This page follows a two-helix minibinder of 67 residues modelled against a bacterial HEPN domain-containing protein. Every structure and outcome here is a prediction model's view of the interface, not a lab result, and whether any of these designs really binds is unknown.

Target sequence: MKHNDKNKAALIQYRIEQANNTIETVLLLIENDKYNAAVNRIYYGMFYILLAIAVKTGFETSKHQQLIGWFNKTFIKEDILPKRFGKTISQVFKSRQISDYEAFVEFEKKEVLQLFEDMKDFIKTLEEYLKNN
Starting design: QIREVLELFERAYELNRALKRLVRSIREASGSDDDDDDTDDLEDAVDDFMERIFSAIDRELAAALAQ

Predicted complex (target, then binder):
Amino acid sequence: MKHNDKNKAALIQYRIEQANNTIETVLLLIENDKYNAAVNRIYYGMFYILLAIAVKTGFETSKHQQLIGWFNKTFIKEDILPKRFGKTISQVFKSRQISDYEAFVEFEKKEVLQLFEDMKDFIKTLEEYLKNN
Amino acid sequence: QIREVLELFERAYELNRALKRLVRSIREASGSDDDDDDTDDLEDAVDDFMERIFSAIDRELAAALAQ
């Protein structure tokens, strides 16, 4: 019981750190013109903070779309978190799929910078939610 | 040291794309995605594997930037 709570808190903190470390990675990739890789890392940074919220609430899944669906249903549809984040995670997930699968699609710097701002907003807001709840 | 971390990301990202294209090729060869739990499981395994690699590289970058 106590041991399980200690492990839960440690895992939440680990996922928060993962998300914040990914911000640094994205900045490096953008600075070095690695835009497709940056989009991949933008998505995963957002995914990591979603995993932190999932751990906090006891929701478990290994499936990316199930996690996103749960997030939208539980937090966006119920107006617990701003509706823009439902759009943000959907857009970034789609962009990540394009980045991973398409050999000749390249993202432009302007697009990636906007996604990066959306990533930072998403992570900051969700981390604050975790601290207050 | 930052350049070494960038090289690791580039190589890991290339591997990620190669593995994802392999999954896509397997899925296309099967001709259907309705009852294709095996290729969905394979894609999840690739994502899980690559996530662990990227996480290790992220930690190395964070350590390098803290210096």
């Amino acid at each position: 019981m106590k041991h399980n709570d200690k492990n839960k808190a440690a895992l939440i903190q680990y996922r928060i750190e993962q998300a914040n470390n990914t911000i640094e990675t994205v900045l490096l990739l953008i600075e070095n013109d690695k835009y497709n890789a940056a989009v991949n890392r933008i998505y995963y940074g957002m995914f990591y903070i979603l995993l932190a919220i999932a751990v906090k609430t006891g929701f478990e899944t290994s499936k990316h779309q199930q996690l996103i669906g749960w997030f939208n249903k539980t937090f966006i549809k119920e107006d617990i978190l701003p509706k823009r984040f439902g759009k943000t995670i959907s857009q970034v997930f789609k962009s990540r799929q394009i980045s991973d699968y398409e050999a000749f699609v390249e993202f432009e710097k302007k697009e990636v910078l906007q996604l990066f701002e959306d990533m930072k907003d998403f992570i900051k807001t969700l981390e604050e939610y975790l601290k207050n709840n | 040291q930052i350049r070494e971390v960038l090289e690791l990301f580039e190589r890991a990202y290339e591997l990620n794309r190669a593995l994802k294209r392999l999954v896509r090729s397997i899925r296309e060869a099967s001709g259907s995605d309705d009852d294709d739990d095996d290729t969905d499981d394979l894609e999840d395994a690739v994502d899980d594997f690559m996530e662990r690699i990227f996480s290790a590289i992220d930690r190395e970058l964070a350590a390098a930037l803290a210096q």

The starting design laid both helices against the target's helices and one neighboring loop. Helix 1 ran from a greasy end, where the binder's I2, L6 and F9 met target L28, N32 and T25, to a polar end, where R17, K20 and R24 reached the target loop around D100 to A103. Between them, binder Y13 sat over target N36, A37 and N40. Helix 2 was rich in acids: D41 and D44 paired with target K63, D47 with R96, E51 with R15 and D58 with R41. Its F54 packed on R41, and L61 covered T25 and L28. Each step below changed one or two binder residues and was compared with the parent, meaning the best design so far.

The first step made the mutation S55->D, in the middle of helix 2. It was predicted to leave the stability of the complex about unchanged, so the parent stayed. S55 had hydrogen-bonded to target Q18 and Y48; D55 kept Q18 and swapped Y48 for Y14. One polar partner replaced another, which probably explains the even result.

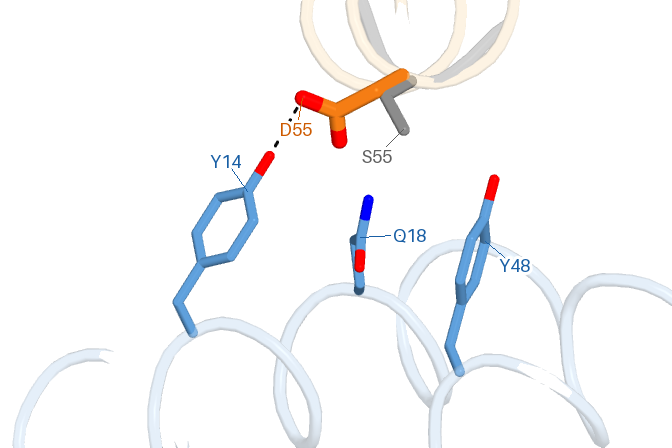
S55->D in close-up, with the old side chain gray, the new one orange, and target Y14, Q18 and Y48 blue. Each close-up shows one of several predicted models, with close polar atoms joined by dashes; some don't hold up in repeat predictions, and the text doesn't count them.

Next came Y13->L, in helix 1. The mutant was expected to bind about as well as the parent, which was kept. Y13 had packed on target N36, A37 and N40 and hydrogen-bonded to S99. L13 held the same packing but lost the S99 bonds, so those bonds probably contributed little.

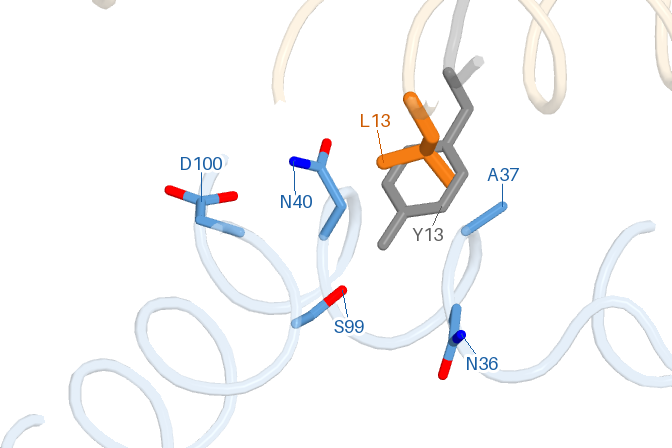
Y13->L in close-up, with target N36, A37, N40, S99 and D100.

The same position was then changed by Y13->N. Again the complex was predicted to be neither clearly stabilized nor destabilized, and the parent remained. N13 kept only the packing on A37, and the S99 bonds were gone. Small gains elsewhere, such as binder L65 reaching target L28, may have made up for the smaller side chain.

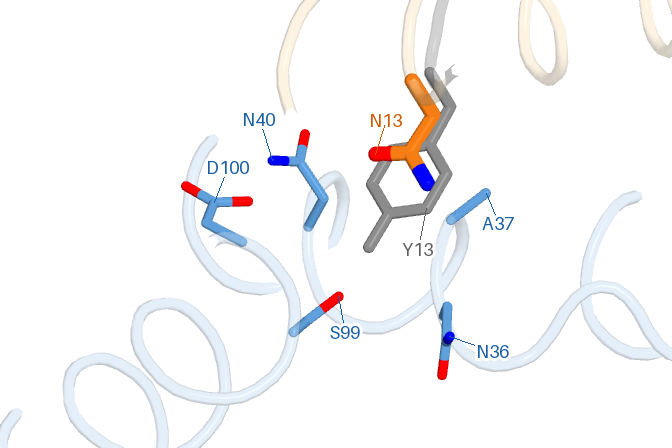
Y13->N in close-up, with target N36, A37, N40, S99 and D100.

The mutation N16->D, one turn further along helix 1, was predicted to stabilize the complex, and it became the new parent. N16 had hydrogen-bonded to target D100. D16 lost that bond and only grazed N40, while the whole pose shifted: L6 gained packing on L29 and K34, and E7 formed a salt bridge with K34. Repulsion between the new acid and D100 may have prompted the shift, but the contacts at position 16 do not themselves explain the gain.

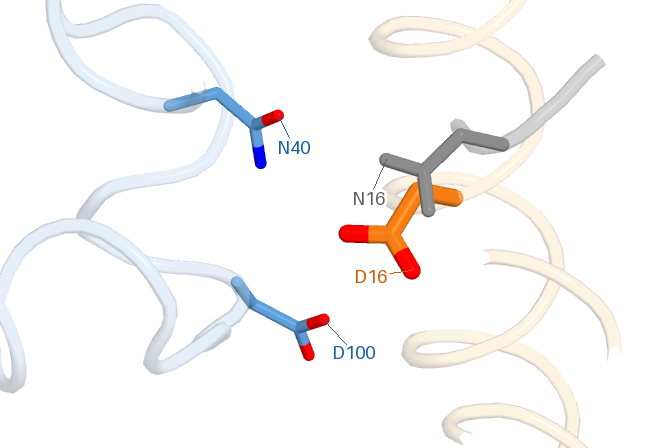
N16->D in close-up, with target N40 and D100.

Two mutations were then made together: R24->E, near the end of helix 1, and L65->G, near the end of helix 2. The pair was predicted to destabilize the complex severely, and the parent was kept. R24 had hydrogen-bonded to the backbone of target I98 and packed on S99, whereas E24 only brushed Y101. L65 had packed on L28, and G65 touched nothing steadily. An acid facing a loop that carries D100 and E102 is a likely problem, but this step could not divide the blame.

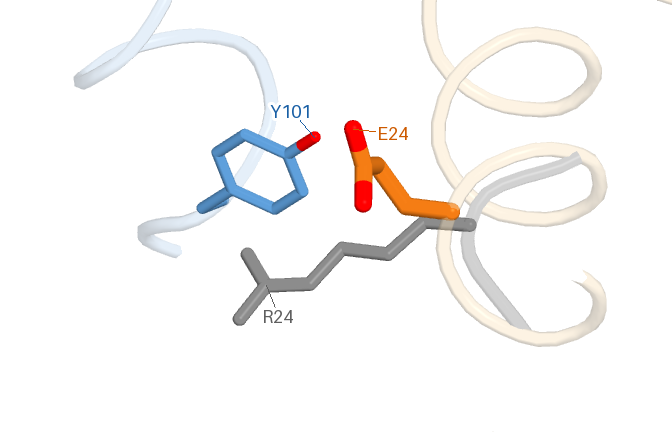
R24->E in close-up, with the old binder laid onto the new pose and target Y101 shown.

Another pair followed: F9->H in helix 1 and F54->G in helix 2. Together they were expected to make a stronger binder, and both were carried forward. H9 kept the packing of F9 on target T25, L29 and R41. F54 had packed on N40, R41 and Y44, and G54 gave up nearly all of that. The retained ring at position 9 may have suited this partly polar patch, but neither mutation was tested alone, and the lost F54 packing leaves the gain only partly explained.

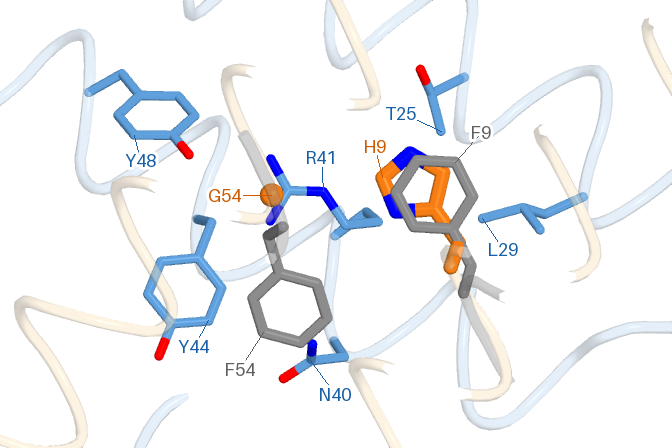
F9->H and F54->G in close-up, with target T25, L29, N40, R41, Y44 and Y48.

With that parent, D47->L and L61->E were made together in helix 2. The double mutant was predicted to destabilize the complex and was dropped. D47 had packed on target H64 and formed a salt bridge with R96; L47 packed on Y44 and H64 but could not pair with R96. E61 still touched T25 and L28 and added a hydrogen bond to T25. The lost charge pair is one plausible cause, as is an acid placed against L28, and the two were not separated.

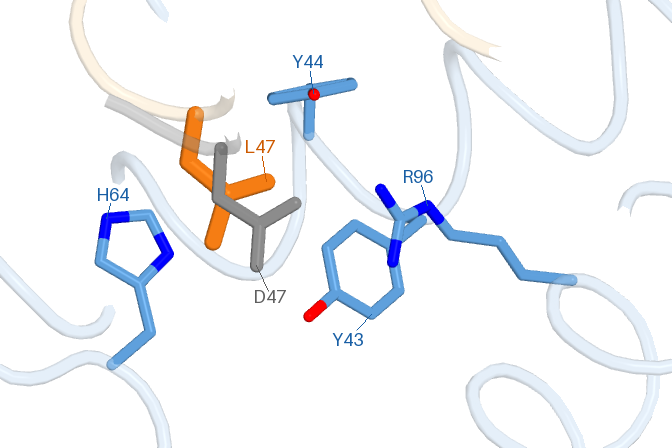
D47->L in close-up, with target Y43, Y44, H64 and R96.

R24->E was now tried by itself. It was expected to be a weaker binder, so the parent stayed. R24 had packed on target I98 and S99 and formed a salt bridge with D100, while E24 made no steady contact. Reversing the charge beside an acidic loop is the likely reason, and this time no second mutation clouded the reading.

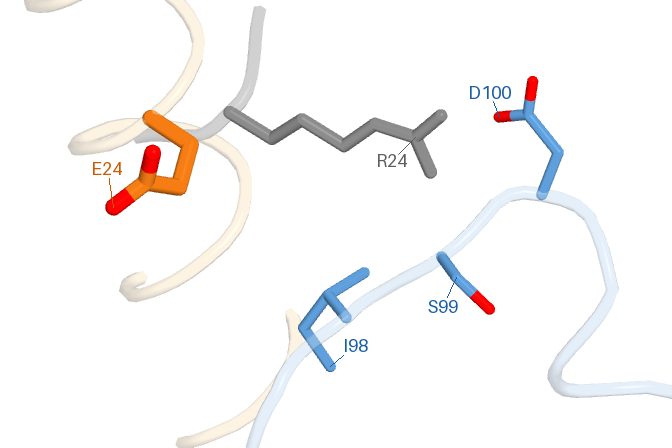
R24->E in close-up, with target I98, S99 and D100.

At R17, which faces the same loop, the mutation was R17->Y. The complex was predicted to be destabilized, and the change was not kept. R17 had packed on target R96 and I98, hydrogen-bonded to the backbone of R96 and paired with E102. Y17 packed on I98 and F104 instead and bonded to the backbone of A103. The bulky, stiff ring probably fitted here less well than a long, flexible chain.

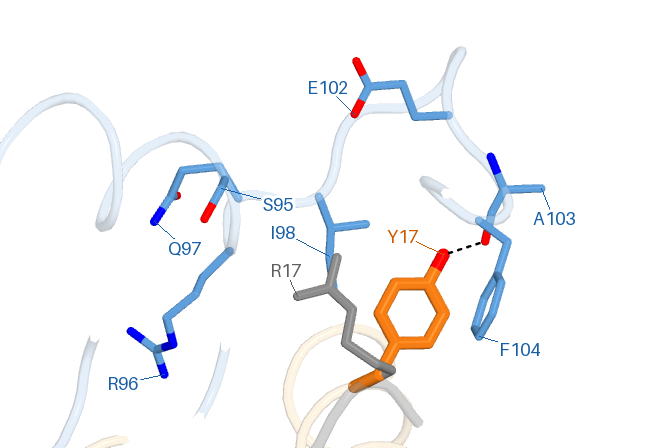
R17->Y in close-up, with target S95, R96, Q97, I98, E102, A103 and F104.

R17->M came next. Predicted stability was about the same, and the parent remained. M17 packed only on target S99 and lost the salt bridge with E102, yet the design held level. That suggests the charge of R17 was not essential, and that a flexible, unbranched chain was enough.

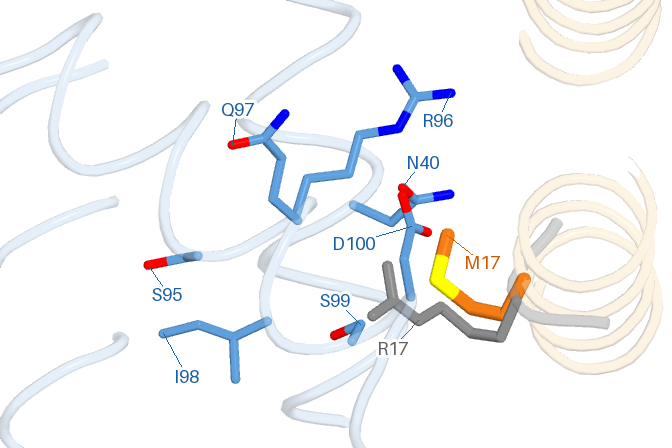
R17->M in close-up, with target N40, S95, R96, Q97, I98, S99 and D100.

The mutation D48->N, in helix 2, was predicted to stabilize the complex, and it became the new parent. D48 had made no steady contact. N48 hydrogen-bonded to the backbone of target S62 and to H64. Swapping the acid for a neutral amide probably helped by adding these bonds in a stretch of helix already crowded with acids.

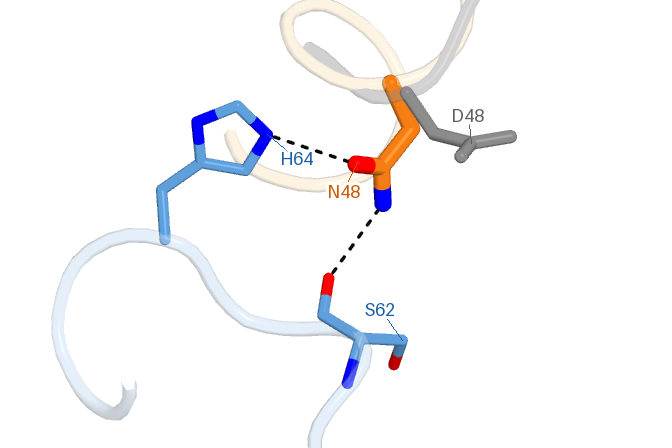
D48->N in close-up, with target S62 and H64.

H9->D and R17->I were then combined in helix 1. The pair was expected to be a far weaker binder, and the parent was kept. D9 still packed on target L29 and R41 and even gained a salt bridge with R41, but it lost T25. R17 had by now moved onto F104, and I17 barely met S99 and D100. Losing the ring at 9 and the long chain at 17 may both have hurt; the step cannot say which mattered more.

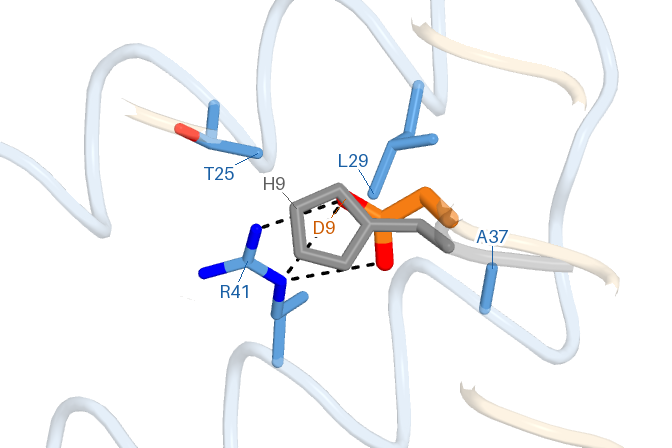
H9->D in close-up, with target T25, L29, A37 and R41.

K20->P in helix 1 and E51->R in helix 2 were also made together. They were predicted to destabilize the complex, and neither was kept. K20 had hydrogen-bonded to the backbone of target R96 and packed on F104; P20 touched nothing steadily. R51 still packed on Y48 but sat near the like-charged R15. Proline commonly disrupts helices, so it is a strong suspect, though not an isolated one.

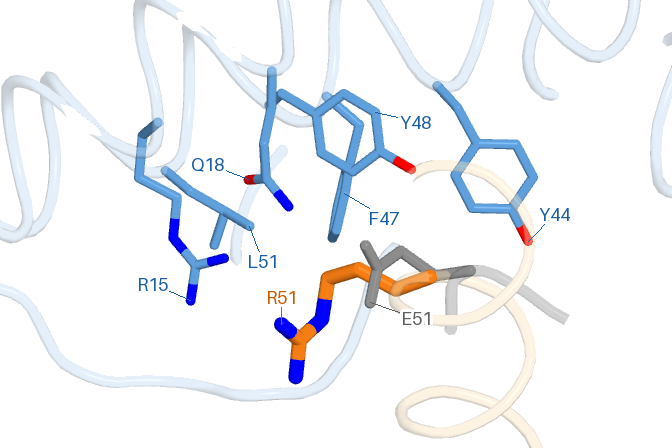
E51->R in close-up, with target R15, Q18, Y44, F47, Y48 and L51.

R17->Q left the predicted stability about where it was, and the parent stayed. Both R17 and Q17 packed on target F104, and no other contact changed. A long, flexible, uncharged chain seemed to serve as well as arginine.

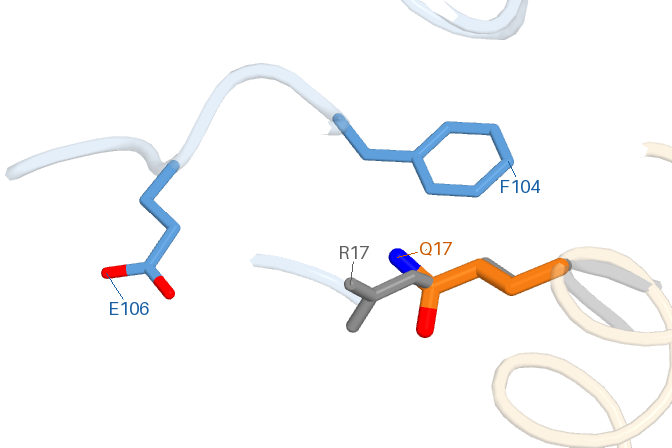
R17->Q in close-up, with target F104 and E106.

R17->V, by contrast in shape, put a short, branched side chain at the same place. It was expected to be a weaker binder and was set aside. V17 still packed on target F104, but K20 lost its contacts with R96 and F104, and R21 lost I98. Branching next to the backbone suits helices poorly, which may be why the neighbors suffered.

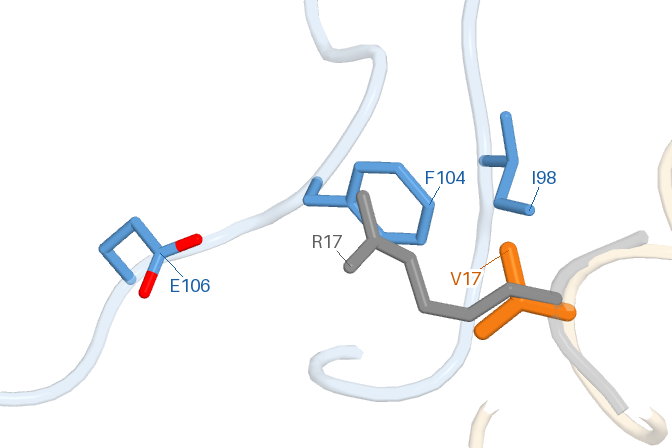
R17->V in close-up, with target I98, F104 and E106.

E51->M, in helix 2, was predicted neither to stabilize nor to destabilize the complex noticeably, so the parent stood. E51 had packed on target Y44 and Y48 and hydrogen-bonded to Y48. M51 gave up the side-chain bond but added packing on F47 and H64. Greasy contact probably paid for the lost polar one.

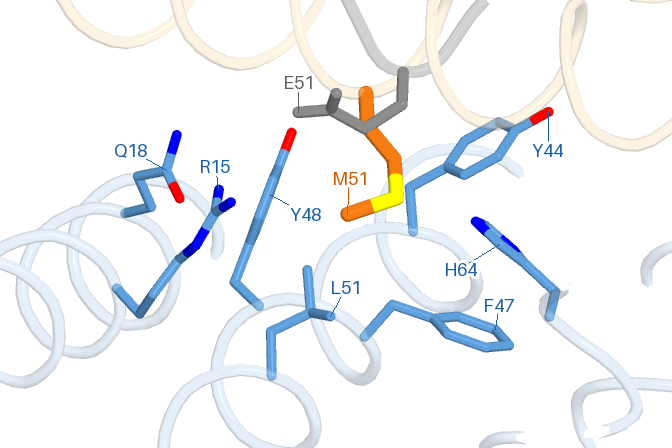
E51->M in close-up, with target R15, Q18, Y44, F47, Y48, L51 and H64.

The best design overall was therefore the parent set by D48->N, which also carried N16->D, F9->H and F54->G. It was predicted to be far more stable in complex than the starting design. In its final model, D16 formed a salt bridge with target R96.

Final design: QIREVLELHERAYELDRALKRLVRSIREASGSDDDDDDTDDLEDAVDNFMERIGSAIDRELAAALAQ

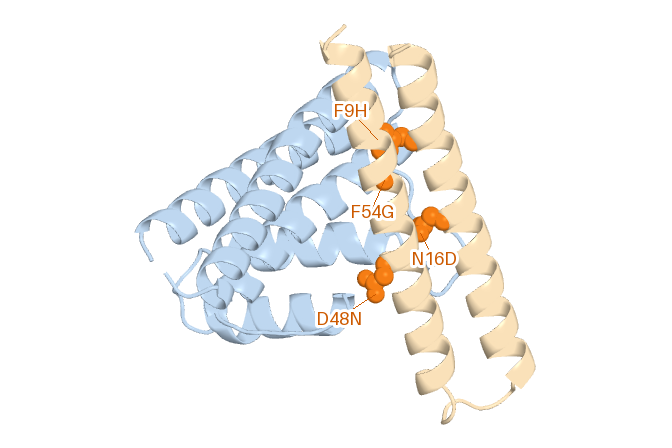
The whole final complex, with the target pale blue, the binder pale orange, and the changed side chains at positions 9, 16, 48 and 54 as orange spheres.

For this target, the predictions favored a binder whose charges mirror the surface. Position 24 needed a positive side chain toward the acidic loop, and glutamate there was costly even alone. Position 17 accepted long, flexible chains (R, M or Q), while Y and V were worse, and I failed as part of a pair. Asparagine suited position 48, near S62 and H64, and aspartate suited 16, though its benefit is less well explained. Position 9 seemed to want a ring over T25, L29 and R41; aspartate there was tested only alongside R17->I. Glycine at 54 was tolerated at least in company with H9. Positions 13 and 55 were forgiving, and 51 took E or M. Keeping D47, L61 and K20 looks prudent, as does avoiding arginine at 51 and glycine at 65, but those warnings rest on paired mutations. The acids E10, D44 and D58, facing target K34, K63 and R41, were never varied, so their salt bridges are sensible to keep but untested.